User: The target is a non-muscle cofilin 1-like protein from a perciform fish, possibly just one domain of it: MFLTIFNKMKVVKSDTAEQDRIRLVIFHIDGDIKVKKLFLQKDLEGKGDIFKYLQSLLVSTECSYILYDCHFETKESSRKEELVYMMWAPETAQIKSRMNYASSNSAMELTLISSTGVKHKLQINDMTDIDRLEFTKRLGDVIKLEGYSV

The starting binder is a nanobody: QVQLQESGGGLVQAGDSLRLSCAASGRTSSDMILGWFRQAPGKEREFVAASVGRTSYADSVKGRFTISRNNAKNTVYLQMNSLKPEDTAVYYCVATDIEGPSLAIVLSLADYWGQGTQVTVSS

Here is the predicted structure of the unmutated complex.
């Protein structure tokens, strides 16, 4: 499931309408790593700042993995689209859960490293690790994230 | 795990009706998306209908097919009216606990598929 979703997000076919592109996927461990939530571009229209919406999906007592097709602008390029992989392992989650996600994350990152599709890998432990300024520093010289100024 | 058991397929004439049933058992919940895909010979599987409190239909069956659900029995039904030869296919019951607004897409990614039931519509 994870590799299937990753490949769909990495390779956008020429006949895929922009509104049908997968933009945000949240995974959880339930025996195996499984998709928990999935959003297309059209599902996110009307939500305003997509990055802020992503932040609202992070539950302070639950770990997750995130694949995020991040759209942003730099001074050099008005259109950048990069896959970001994140592990959300909040300090307030159960210790067993945090350990389980951390141990499984090592294998996940090795799989993603062998692929040229993921540009950024992050571990986030509280909301300060994913505030707008900190997140954009990881991307480079960002001037707009998801259409909003940094 | 979730197991899915379809029933109700068969051979009918164009214009007839059929009702498919699918019983879900195992680790189920009322929040699961349940629905139907179909596959005609030589063609790719295609979405038919889905239900999770709200319903969604493929354009080719809107107005003719109705999906309904009994959460207490974890059973989903597909009422198929005004059947056409083009509706001839194996019909699969499908289940997922993936959340997302686009039901056809999230259901297409489901881990749980039934064995299928044949529906044949003669002209």
């Amino acid at each position: 499931m994870f590799l299937t979703i990753f490949n769909k997000m990495k390779v956008v076919k020429s006949d895929t309408a922009e509104q049908d592109r997968i933009r945000l996927v949240i995974f959880h461990i339930d025996g195996d790593i499984k998709v928990k939530k999935l959003f297309l571009q059209k599902d996110l229209e009307g939500k305003g700042d997509i990055f802020k919406y992503l932040q609202s999906l992070l539950v302070s007592t639950e770990c997750s993995y995130i694949l995020y097709d991040c759209h942003f602008e730099t001074k050099e390029s008005s259109r950048k689209e990069e896959l970001v992989y994140m592990m959300w392992a909040p300090e307030t989650a159960q210790i067993k859960s945090r350990m389980n996600y951390a141990s499984s994350n090592s294998a996940m990152e090795l799989t993603l490293i062998s692929s040229t599709g993921v540009k950024h890998k992050l571990q986030i432990n509280d909301m300060t690790d994913i505030d707008r300024l900190e997140f954009t520093k990881r991307l480079g010289d960002v001037i707009k994230l998801e259409g909003y100024s940094v | 795990q979730v197991q899915l058991q379809e029933s109700g397929g068969g051979l009918v004439q164009a214009g007839d009706s059929l009702r498919l049933s699918c019983a879900a058992s195992g680790r189920t919940s009322s929040d699961m998306i349940l629905g139907w895909f179909r596959q005609a010979p030589g063609k790719e599987r295609e979405f038919v209908a889905a239900s999770v409190g709200r319903t969604s239909y493929a354009d080719s069956v809107k107005g003719r097919f109705t999906i309904s659900r009994n959460n207490a029995k974890n059973t989903v039904y597909l009422q198929m009216n005004s059947l056409k030869p083009e509706d001839t296919a194996v019909y699969y019951c499908v289940a997922t606990d993936i959340e997302g607004p686009s039901l056809a897409i999230v259901l297409s990614l489901a881990d749980y598929w039934g064995q299928g039931t044949q529906v044949t519509v003669s002209s």

Where do they meet?

Reply: The site centres on the target's strand from K34 to L40, together with helical residues I5, K8, K42 and D43 and loop residues M1 and D30. The nanobody reaches it through CDR3. Numbering is sequential along each chain, with no antibody scheme applied. All structures and binding effects here are computed rather than measured, and may be mistaken.

User: What happens with S102R and I105P in the binder's CDR3?

Reply: Predicted binding is weaker. Binder S102 lies against target L40 and hydrogen-bonds to D43. Arginine forms a salt bridge with D43, but loses L40 and brings its positive charge near target K42. P105 keeps isoleucine's contact with L40, while binder R27 now approaches target K34, another pairing of like charges. Repulsion may offset the salt bridge, though proline could also strain the loop. The starting design remains the parent sequence.

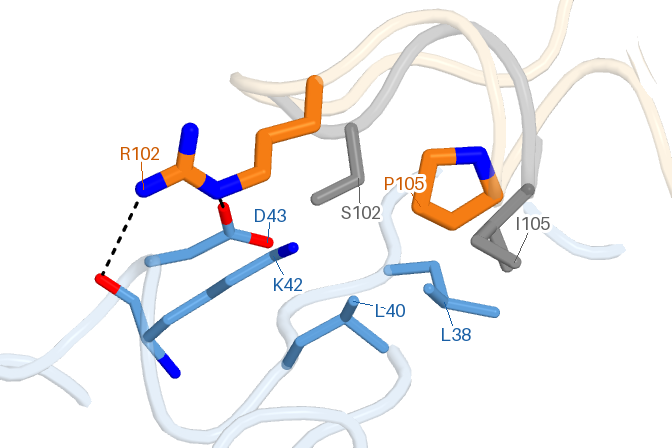
S102R and I105P near target L38, L40, K42 and D43, with old side chains in gray, new ones in orange and target residues in blue. Each close-up shows one of several predicted models, with close polar atoms joined by dashes; the description keeps to bonds found in a majority of the models.

User: How about D97S with I105L?

Reply: This pair is predicted to bind far worse. Serine removes the binder's negative charge near target D30, and leucine reshapes the side chain touching target L40. Both look mild, yet the nanobody can no longer be placed reliably, so there are no new contacts to explain the loss.

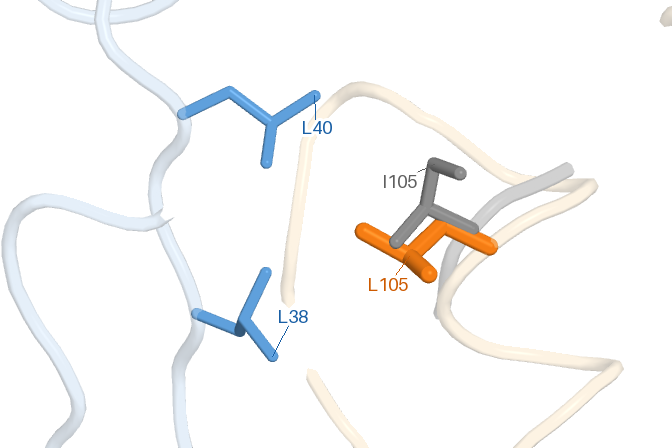
I105L beside target L38 and L40.

User: What do I33T in CDR1 and V52G in CDR2 do?

Reply: Predicted affinity increases, and both mutations enter the parent sequence. Neither position makes lasting contact with the target before or after, so contacts do not explain the gain. Trimming these hydrophobic side chains might change how CDR3 settles against the nanobody's body.

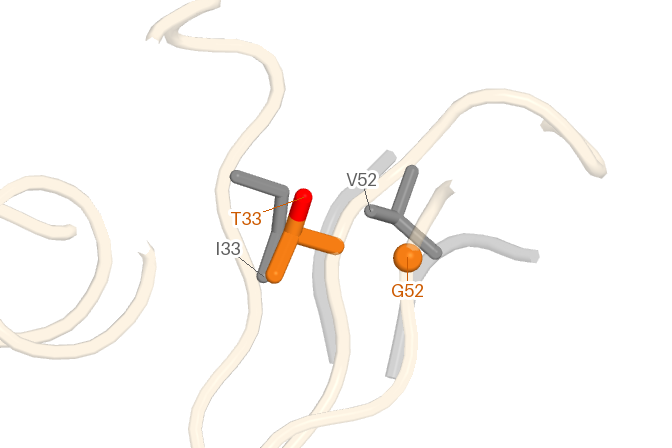
I33T and V52G, with no target residue near enough to draw.

User: And I98D with G100A, in CDR3?

Reply: They are expected to reduce affinity sharply. Binder I98 rests on target V35, and G100 grazes L38, whereas the variant has no dependable bound arrangement. Aspartate is a poor chemical partner for valine, and alanine may restrict a backbone shape that glycine allows. Either could be responsible.

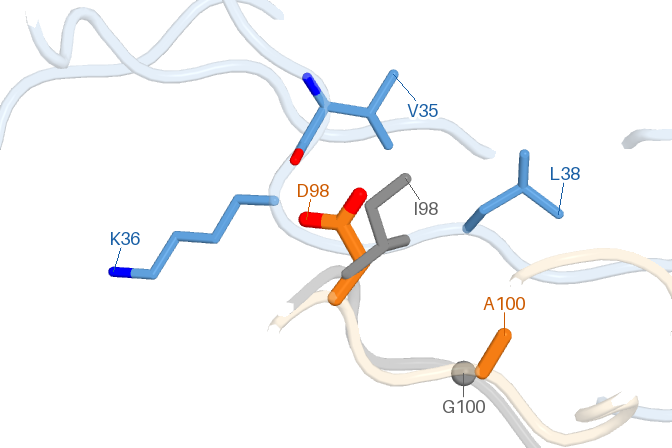
I98D and G100A overlaid on the parent complex, near target V35, K36 and L38.

User: What does P101H do by itself?

Reply: It underperforms badly in silico. The binder's proline ring sits against target F39 and D43, and with histidine the complex becomes uncertain. Proline offers a compact nonpolar surface and constrains the backbone, and histidine probably replaces neither feature.

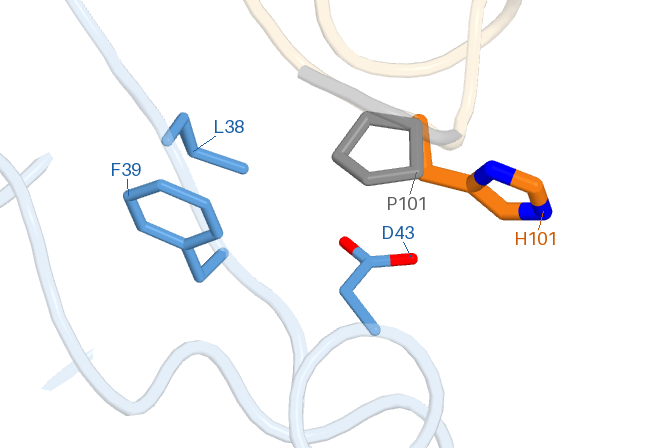
P101H near target L38, F39 and D43.

User: What about P101D?

Reply: Predicted affinity decreases, though less steeply. Aspartate gives up proline's packing against target F39 and D43 and puts a negative charge near D43. Lost packing and repulsion plausibly both contribute.

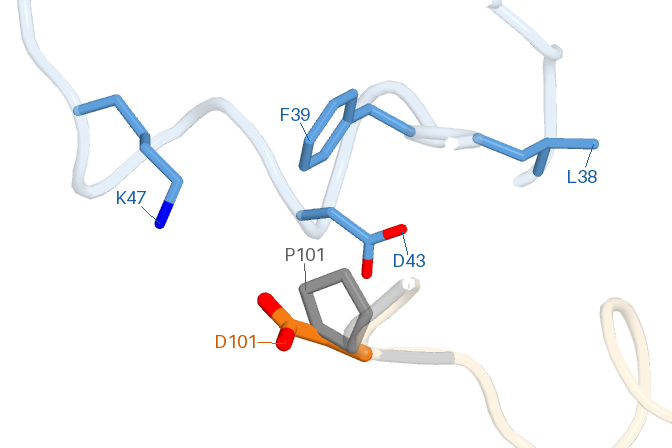
P101D with target L38, F39, D43 and K47.

User: How does the binder fare with I105L and L109D?

Reply: Predicted binding is much weaker. In the current parent sequence, I105 only brushes target L38 and L40, while L109 nestles against target M1 and I5. No trustworthy complex emerges for the variant. A charge facing that hydrophobic patch is a likely cost, but this trial cannot separate it from the leucine at 105.

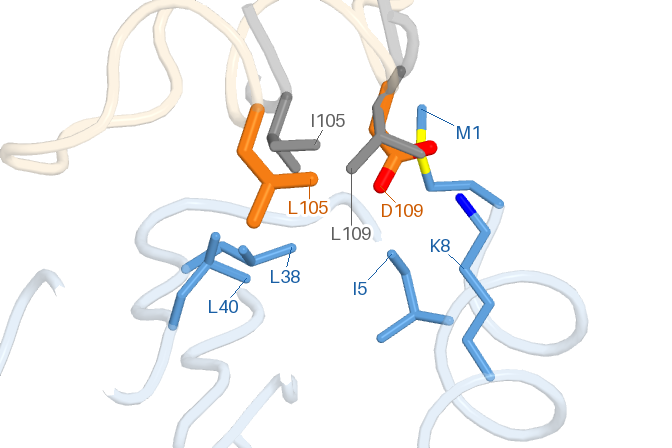
L109D and I105L near target M1, I5, K8, L38 and L40.

User: Back at position 101, what is the result of P101R?

Reply: A large drop in affinity is predicted. Arginine could in principle pair with target D43, but proline's contacts with F39 and D43 give way to an unresolved binding mode. Since histidine, aspartate and arginine all lose, proline's shape and rigidity seem to matter more here than charge.

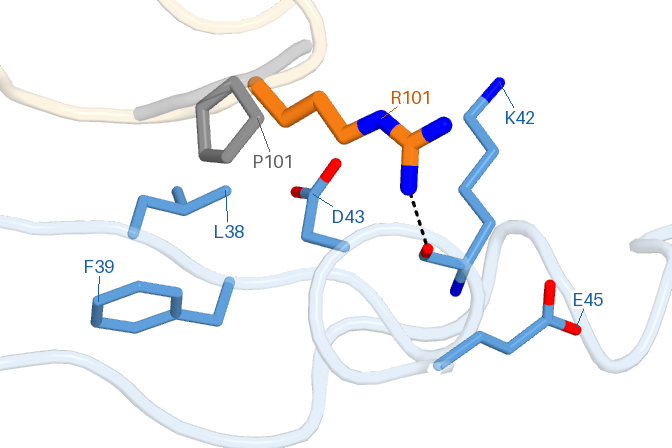
P101R among target L38, F39, K42, D43 and E45.

User: What comes of I98Y with G100Y?

Reply: The variant is predicted to bind far worse, and its position on the target is unclear. Two large rings replace the isoleucine on target V35 and the glycine beside L38. They flank binder E99, whose backbone hydrogen-bonds to the backbone of target K36 and L38. Both trials at 98 and 100 may disturb this close pairing.

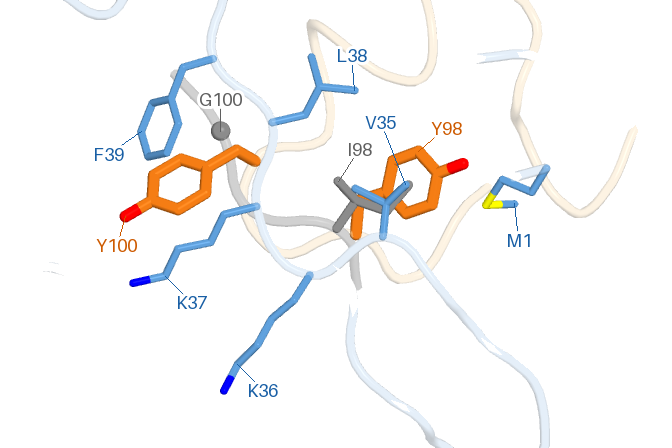
I98Y and G100Y near target M1, V35, K36, K37, L38 and F39.

User: And I105A alone?

Reply: It outperforms the parent sequence in silico and is carried forward. Where isoleucine only skims target L38 and L40, alanine sits properly against L40. The smaller side chain may let the loop settle closer, so a hydrophobic target surface need not call for a bulky partner.

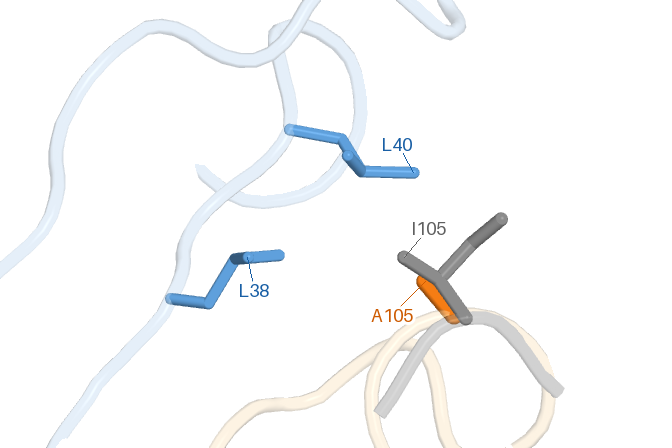
I105A beside target L38 and L40.

User: What is the effect of V106T and D111F, both in CDR3?

Reply: Predicted affinity falls steeply. Binder V106 lightly touches target L38, and D111 lightly touches M1, but neither replacement keeps a consistent contact. Such small losses hardly explain the drop. The added hydroxyl or the aromatic ring may instead upset the loop's own shape.

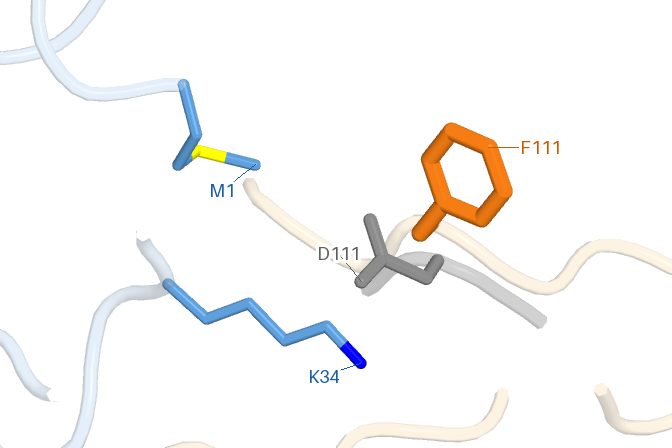
D111F near target M1 and K34.

User: How do D97V and S102D turn out?

Reply: Together they are expected to reduce affinity greatly. Valine removes the like-charge pairing with target D30 and just reaches K36. Binder D102 keeps the L40 contact and gains packing and a salt bridge with target K42, but trades serine's hydrogen bond to D43 for repulsion. With K42 and D43 adjacent, either charge at 102 meets a like charge, which may favor neutral serine. Losing D97 could also matter, as both trials that replace it fare poorly.

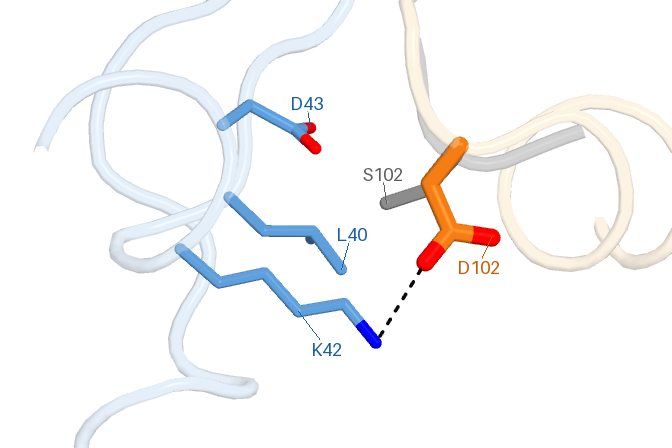
S102D beside target L40, K42 and D43.

User: What about A105L with L109I?

Reply: This combination strongly underperforms in silico. Alanine on target L40 becomes bulkier, and the leucine on M1 and I5 becomes branched closer to the backbone. The resulting complex is too uncertain to read contacts from. Every variant with L105 fares very poorly, which fits a shortage of room, although each also carries another mutation.

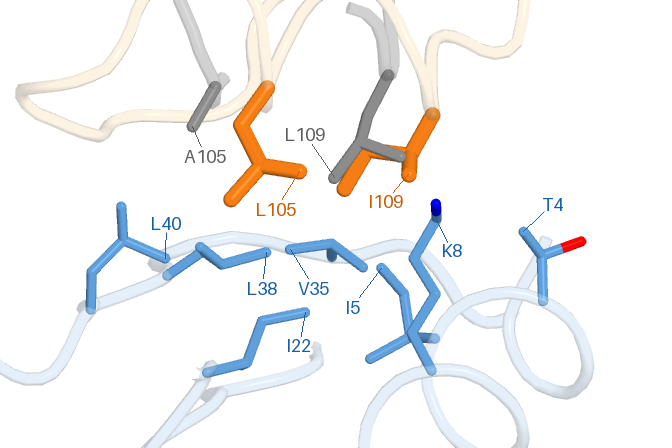
L109I and A105L near target T4, I5, K8, I22, V35, L38 and L40.

User: What follows from G53Y in CDR2 and A104D in CDR3?

Reply: Predicted binding is stronger, so both join the parent sequence. Neither the old residues nor the new ones touch the target consistently, leaving the gain unexplained by contacts. An effect on loop shape is possible, and neither mutation can be credited alone.

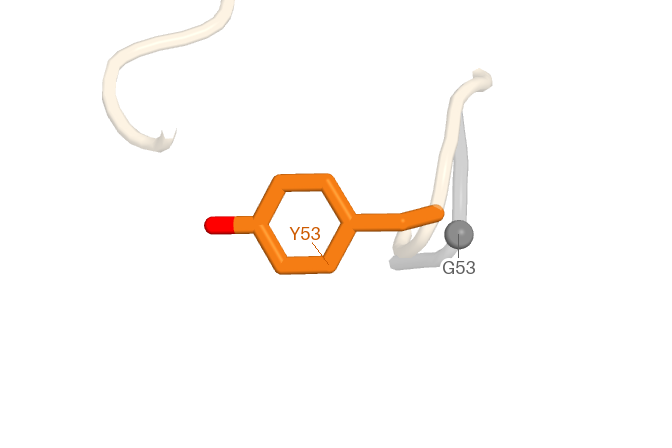
G53Y, with no target residue within drawing range.

User: And E99R with D111Y?

Reply: The pair is predicted to bind worse. Binder R99 retains the backbone hydrogen bonds to target K36 and L38 but loses glutamate's packing against K37. Y111 goes beyond aspartate's faint touch on M1, lying against target M1 and K34 and hydrogen-bonding to the backbone of V35. Those additions do not yield a net gain, perhaps because arginine suits this lysine-rich strand poorly, or because an aromatic at 111 is itself costly.

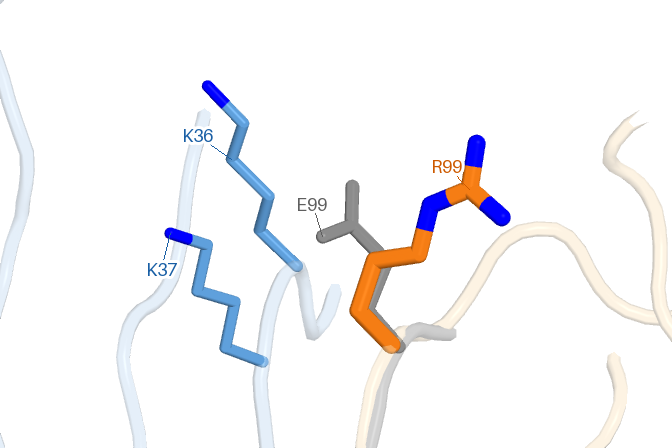
E99R beside target K36 and K37.

User: Which design is best overall?

Reply: It carries I33T, V52G, G53Y, A104D and I105A: QVQLQESGGGLVQAGDSLRLSCAASGRTSSDMTLGWFRQAPGKEREFVAASGYRTSYADSVKGRFTISRNNAKNTVYLQMNSLKPEDTAVYYCVATDIEGPSLDAVLSLADYWGQGTQVTVSS

It is predicted to bind far better than the start, with a confidently modelled interface. Of its mutations, only I105A is in steady contact with the target.

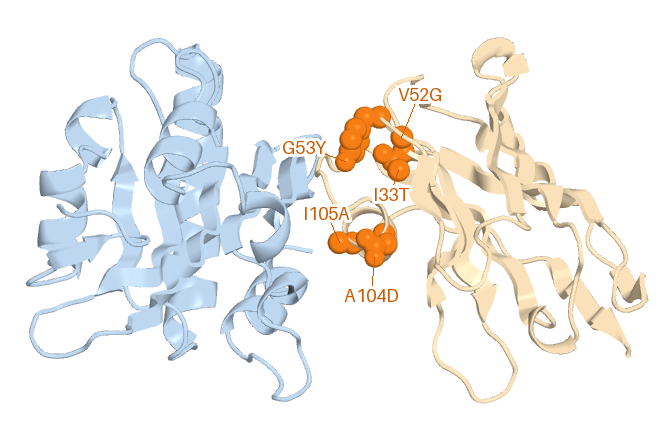
The final complex, with the target in pale blue, the binder in pale orange and side chains that differ from the start as orange spheres.

User: So what does this target want from a binder?

Reply: The predictions favor a CDR3 that pairs its backbone with target K36 and L38, using E99, whose side chain also lies along K37. Around that pairing they favor nonpolar residues of the right size: I98 on target V35, P101 on F39, a small A105 on L40, and L109 on M1 and I5. Neutral S102 supplies a hydrogen bond to target D43. G100 and D97 are worth keeping, the latter despite nearby target D30, and so are the paired changes T33 with G52 and Y53 with D104.

The clearest thing to avoid is replacing P101 with a charged or bulky polar residue. The predictions also discourage charge at 102 or 109, charged or aromatic residues at 98, leucine at 105 and aromatics at 111, though that evidence comes from paired mutations.